# Tuning a minibinder against an antibiotic biosynthesis monooxygenase

The binder covers a patch of loops, strand and a little helix on an antibiotic biosynthesis monooxygenase from Streptosporangiales. This surface mixes hydrophobic side chains with charged ones and offers exposed backbone for hydrogen bonding.

Target sequence: MAATLMRIWRGWTRRSDADAYETYLLRTGLVGYTGVEGNRGVHMTRRDVGDNTEFCLVSLWDSWGAVRSFAGEDPALAVFYPEDDRFLVDRELVVSHYTIFDST

Starting minibinder, 92 residues: ERKVRLLRRFFRRLLEEGAEVAREKDPEREAAFLESIRELLSELGLNSAPREVADALLRILRAVMRGRAEELSDEEIEEAVRLAEEHVRRLR

Here is the predicted structure of the unmutated complex.
Amino acid sequence: MAATLMRIWRGWTRRSDADAYETYLLRTGLVGYTGVEGNRGVHMTRRDVGDNTEFCLVSLWDSWGAVRSFAGEDPALAVFYPEDDRFLVDRELVVSHYTIFDST
Amino acid sequence: ERKVRLLRRFFRRLLEEGAEVAREKDPEREAAFLESIRELLSELGLNSAPREVADALLRILRAVMRGRAEELSDEEIEEAVRLAEEHVRRLR
Repeated sequence: MAATLMRIWRGWTRRSDADAYETYLLRTGLVGYTGVEGNRGVHMTRRDVGDNTEFCLVSLWDSWGAVRSFAGEDPALAVFYPEDDRFLVDRELVVSHYTIFDST
Repeated sequence: ERKVRLLRRFFRRLLEEGAEVAREKDPEREAAFLESIRELLSELGLNSAPREVADALLRILRAVMRGRAEELSDEEIEEAVRLAEEHVRRLR
């Protein structure tokens, strides 16, 4: 089934923590996305912004049901994870979702 | 000063309008409301926040969007307001 929803979340680390957070995301975060039925992929990206590194995670989903399996009953609100305190100096509170009307 | 006024407007909208939006169960209305909340948070410097401030704000946001704002104690609301005000003042 083709993806119908895109979910975008951003978080920020100190530059010095960015490589460790990237490794953490690849080891643990990636499995969390791809292990959910209805996930159609995730693009994990980063860029330096001032003294911090911004991470932008773009994930693709078949349905709101799939997103809720991942994010819980309030999919537009951020979810707290214990590891966030190790890495993130900031994190988005409201997570953006977009309906995909075309893709190539 | 301007940011403190915006912050008070944010909490008023969240508690009053958010409860109305939660009762309507209209996805388009909910999406529009949450986008307007994102815009206010951005103006306040709160669209992203450190853990303690984020936790306090999300507890309130989650309760409101689930239609359970009355389960929030005055202490929880006052704590969120205090933490948000302190953080906003540091952004000067």

All structures and binding effects here come from computation, not measurement.

At the start, Leu57, Leu58 and Leu61 of binder helix 3 cover the target's Leu77, Phe80 and Leu93. On either side, binder Arg51 forms a salt bridge with target Asp85, and binder Arg62 and Arg66 with target Asp74. The preceding binder loop hydrogen-bonds to the backbone of target Arg91 and Leu93, while Arg38 of binder helix 2 leans on target Val94. Each candidate edits the current lead, initially this starting design.

## N47D and R66Y

Relative to the current lead, N47D with R66Y makes the predicted interaction weaker. Binder Asn47 pairs its backbone with target Leu93, and binder Arg66 bridges to target Asp74. The candidate cannot be placed reliably, so its contacts are unknown and neither edit can be singled out.

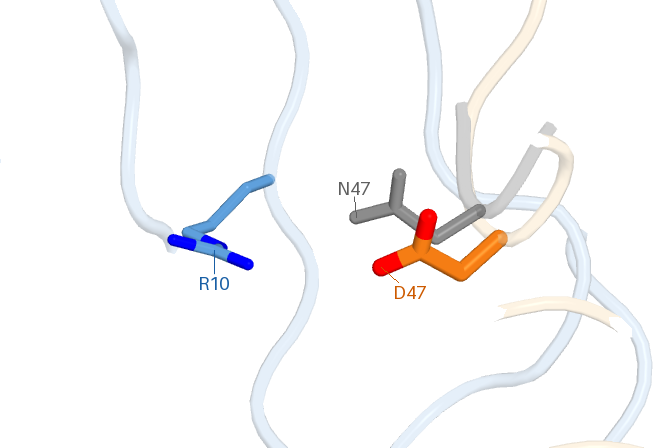
N47D near target Arg10, with the old side chain gray, the new one orange and target residues blue. Throughout, dashed lines are the polar contacts of just the one model drawn; a bond that most other predictions lack is treated as absent in the text.

## L46I

L46I is expected to leave binding as is. Either side chain in this loop only grazes target Leu93. A salt bridge appears between binder Arg66 and target Glu73 without evident benefit, and the edit is not kept.

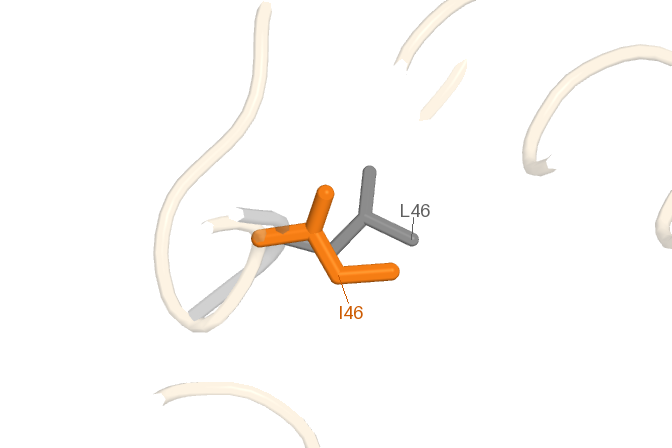
L46I, with no target residue close enough to draw.

## A49S, L58M and R66S

Here A49S, L58M and R66S are examined together, and modelled binding is diminished. They alter a loop residue bonded to the backbone of target Arg91, the leucine on the hydrophobic patch and a partner of target Asp74. Without a trustworthy pose, the cause stays open.

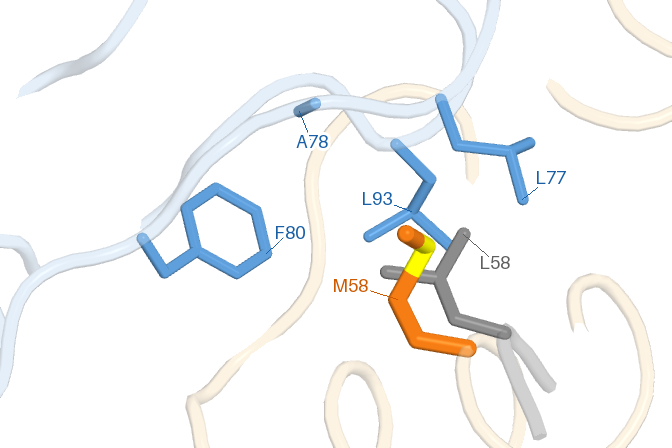
L58M beside target Leu77, Ala78, Phe80 and Leu93.

## L34K and L58F

The L34K, L58F candidate is predicted to bind far less strongly than the current lead. Leu34 of binder helix 2 only brushes target Ala76, whereas binder Leu58 nestles among target Leu77, Phe80 and Leu93. A ring may crowd that space, though no dependable pose confirms it and the lysine could contribute.

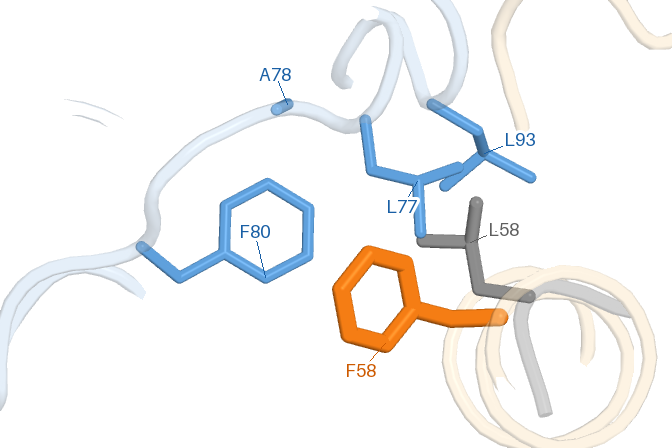
L58F among target Leu77, Ala78, Phe80 and Leu93.

## L46M, L58S and R62Y

With L46M, L58S and R62Y, computed binding worsens sharply, and the binder's placement becomes uncertain. Binder Leu46 is peripheral, but serine puts a hydroxyl where leucine meets the hydrophobic patch, and tyrosine cannot keep the salt bridge to target Asp74. Either change might be costly.

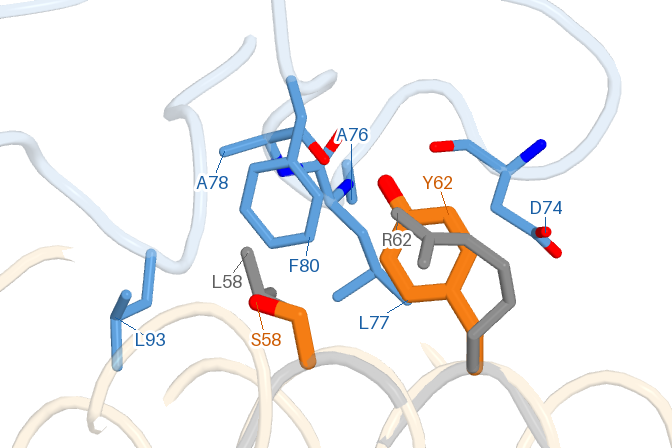
R62Y and L58S laid onto the earlier pose, with target Asp74, Ala76, Leu77, Ala78, Phe80 and Leu93.

## N47I

Predicted binding after N47I is about the same. This loop residue holds target Leu93 through its backbone, which isoleucine also does. The current lead stays.

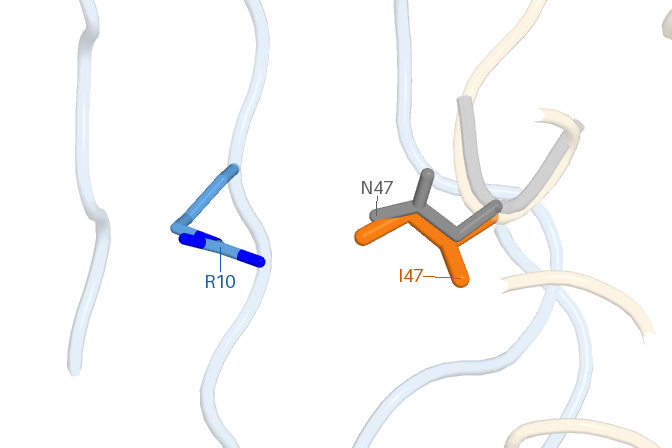
N47I near target Arg10.

## L58A

Relative to the current lead, L58A makes the modelled interaction neither stronger nor weaker. Alanine scarcely reaches target Leu77 and Leu93, but binder Ala54 settles against target Phe80 and binder Asn47 gains hydrogen bonds to the target backbone. These may offset the lost packing. The edit is not kept.

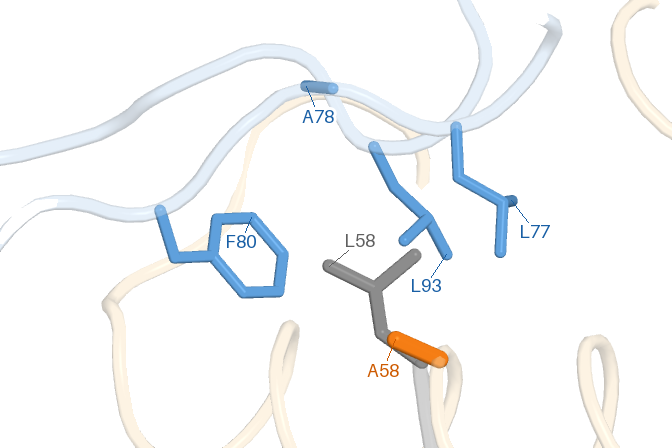
L58A facing target Leu77, Ala78, Phe80 and Leu93.

## E43S and L58Y

E43S with L58Y is expected to weaken binding. Glu43 of binder helix 2 has no lasting target contact, so suspicion falls on the bulky tyrosine at the hydrophobic patch. No reliable pose is available to check that inference.

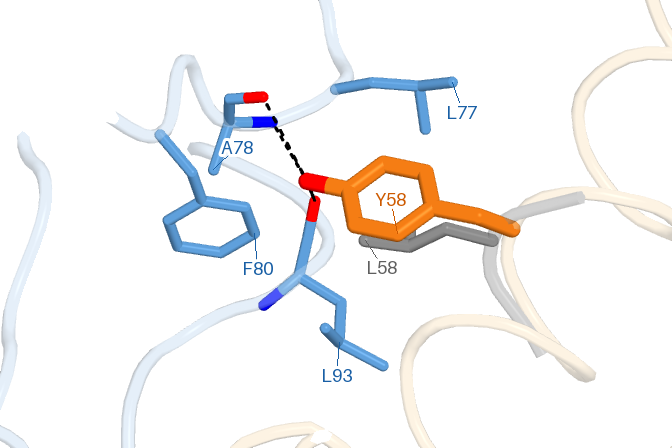
L58Y beside target Leu77, Ala78, Phe80 and Leu93.

## L58V and R66E

Here L58V and R66E are examined, and predicted binding is essentially unaffected. Valine still meets target Phe80 and Leu93, and binder Ala54 joins it on Phe80. Glutamate trades a salt bridge for like charges near target Glu73 and Asp74, suggesting that bridge is dispensable. Neither edit is kept.

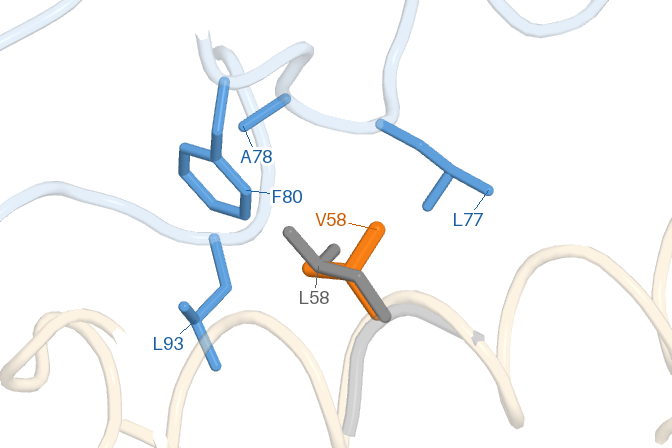
L58V with target Leu77, Ala78, Phe80 and Leu93.

## R38Q

The R38Q candidate is predicted to bind about as strongly as the current lead. Glutamine removes a positive charge near target Arg10, stays against target Val94 and hydrogen-bonds to its backbone. The binder loop meanwhile gains some contacts and loses others, and arginine stays.

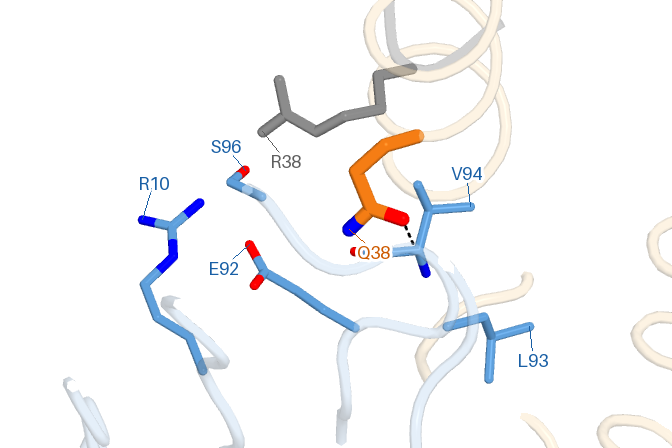
R38Q with target Arg10, Glu92, Leu93, Val94 and Ser96.

## R62K

With R62K, computed binding holds. Lysine keeps the contact with target Leu77 but loses the salt bridge to Asp74 and the hydrogen bond to Ala78's backbone, so neither looks essential. The starting design remains the current lead.

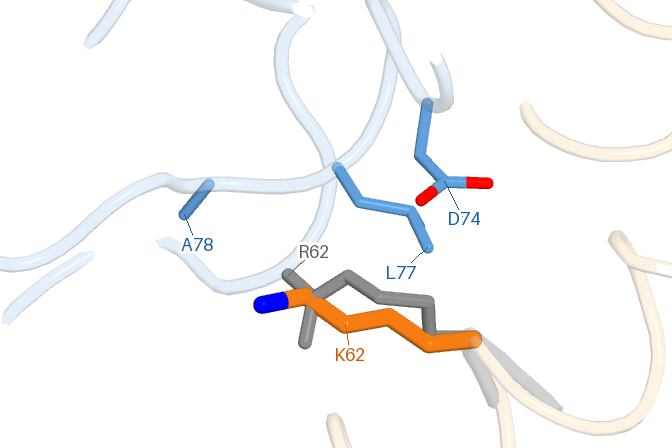
R62K near target Asp74, Leu77 and Ala78.

## L41F, R51H and R66S

Predicted binding after L41F, R51H and R66S is stronger. In binder helix 2, Phe41 rests on target Leu93 and Val94, where leucine hardly reaches. Binder His51 gives up the salt bridge to target Asp85 but avoids like charge near Arg91, lies against the target's Phe80, Tyr81 and Pro82, and hydrogen-bonds to Asp85 through its backbone. Binder Ser66 merely skims target Asp74. Better packing and less repulsion plausibly help, though no edit is isolated. All three enter the current lead.

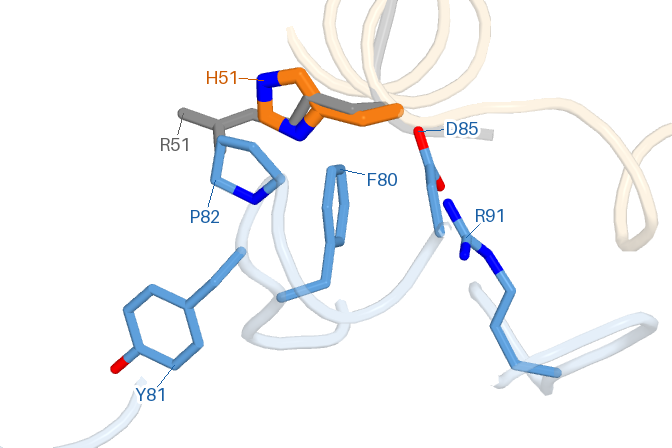
R51H, with the old binder laid onto the new pose, beside target Phe80, Tyr81, Pro82, Asp85 and Arg91.

## L40E and H51M

Relative to the current lead, L40E with H51M makes the predicted interaction stronger. Position 40 in binder helix 2 has no steady target contact either way. Flexible, nonpolar Met51 lies along target Phe80 and Asp85, leaving Tyr81 and Pro82 but keeping the backbone hydrogen bond. Binder Leu34 now meets target Ala76, and binder Arg62 bridges to target Asp74. The credit cannot be divided, and both edits are carried forward.

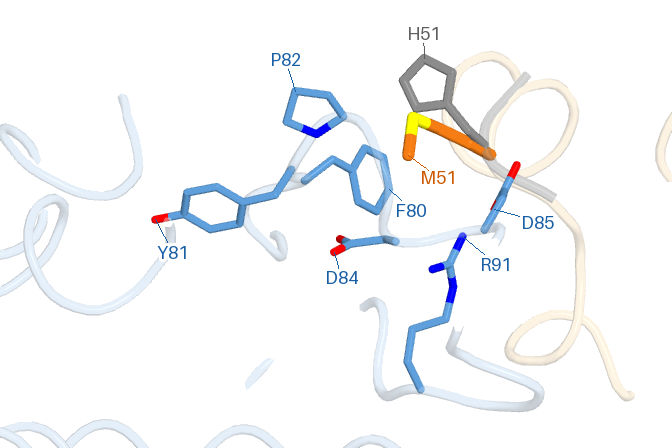
H51M with target Phe80, Tyr81, Pro82, Asp84, Asp85 and Arg91.

## R62N

R62N is expected to weaken binding greatly, and no convincing pose remains. Asparagine lacks the charge and reach with which arginine engages target Asp74 and Leu77. Yet lysine sheds that salt bridge harmlessly in the starting design, so its loss is an incomplete explanation.

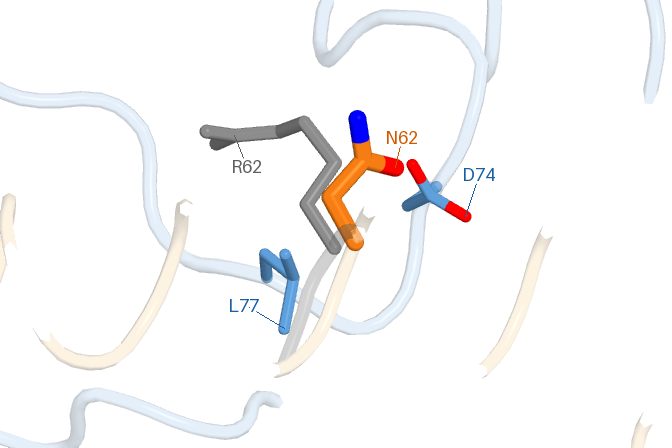
R62N laid onto the earlier pose, near target Asp74 and Leu77.

## S48Y

Here S48Y is examined, and modelled binding is greatly diminished. Binder Ser48 sits against target Asp90, within the loop that bonds to the target backbone. A large ring may prevent that close approach, although the candidate's pose is too uncertain to tell.

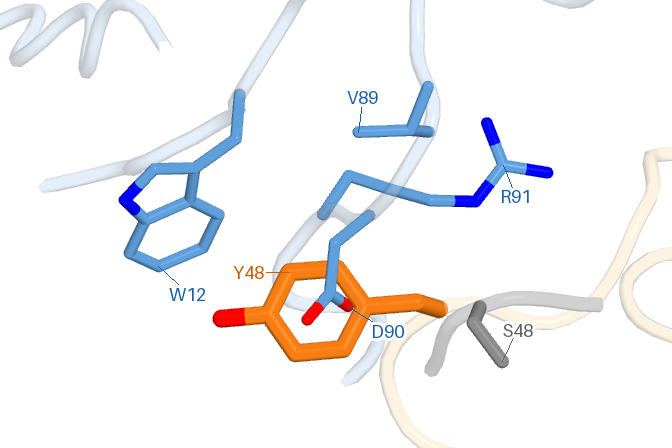
S48Y laid onto the earlier pose, with target Trp12, Val89, Asp90 and Arg91.

## R62G

The R62G candidate is predicted to bind more strongly than the current lead, and replaces it. Glycine loses the salt bridge and nearly all contact with target Asp74 and Leu77, while binder Asp55 leaves target Phe80. Glycine also usually destabilizes helices. The contacts do not explain this gain.

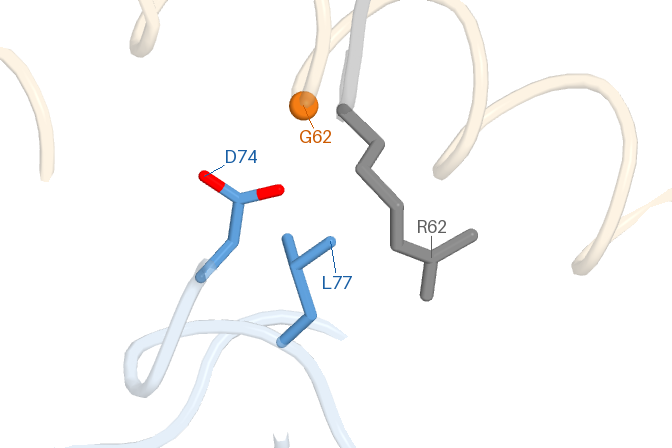
R62G opposite target Asp74 and Leu77.

## R38W and L61S

With R38W and L61S, computed binding worsens sharply, leaving no credible pose. In the current lead, Arg38 bridges to target Glu92, hydrogen-bonds to Ser96 and leans on Val94, while binder Leu61 covers target Leu77. Tryptophan cannot supply that charge, nor serine that hydrophobic surface, so either could be responsible.

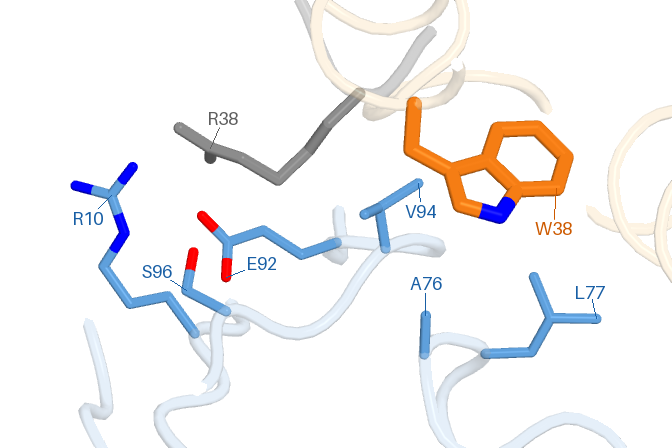
R38W with target Arg10, Ala76, Leu77, Glu92, Val94 and Ser96.

## The final design and what the target favors

The best design is the R62G candidate, which carries L40E, L41F, R51M, R62G and R66S relative to the start. It is predicted to bind far better than the start, with a confidently modelled interface.

Final sequence: ERKVRLLRRFFRRLLEEGAEVAREKDPEREAAFLESIREEFSELGLNSAPMEVADALLRILGAVMSGRAEELSDEEIEEAVRLAEEHVRRLR

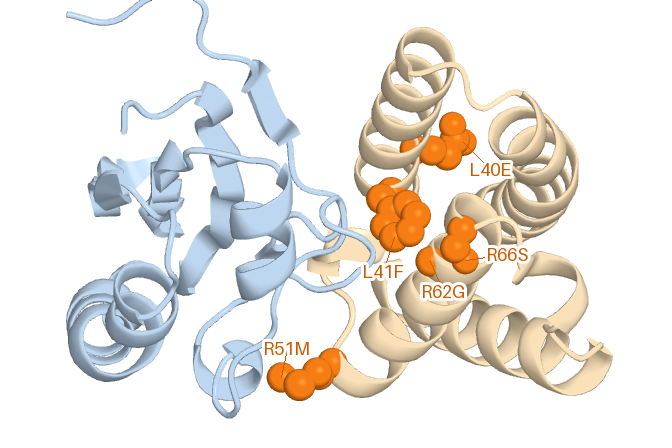
The final complex, with the target pale blue, the binder pale orange and side chains that differ from the start as orange spheres.

The predictions favor hydrophobic cover over the target's Leu77, Phe80 and Leu93, supplied by binder Phe41, Met51, Ala54, Leu58 and Leu61, with binder Leu34 on target Ala76. Binder position 58 tolerates alanine or valine, whereas methionine, aromatics and serine appear only in poorer candidates, always alongside other edits.

They also favor binder loop residues 47 to 49 lying close enough for backbone hydrogen bonds with target Asp90, Arg91 and Leu93. Binder position 47 accepts isoleucine, but 48 prefers small serine to tyrosine. At binder position 38, a long polar side chain, arginine or glutamine, suits the surface around target Val94.

Salt bridges to target Asp74 and Asp85 appear unnecessary. At binder position 62, the predictions favor glycine and strongly disfavor asparagine, a preference that the contacts alone would not suggest.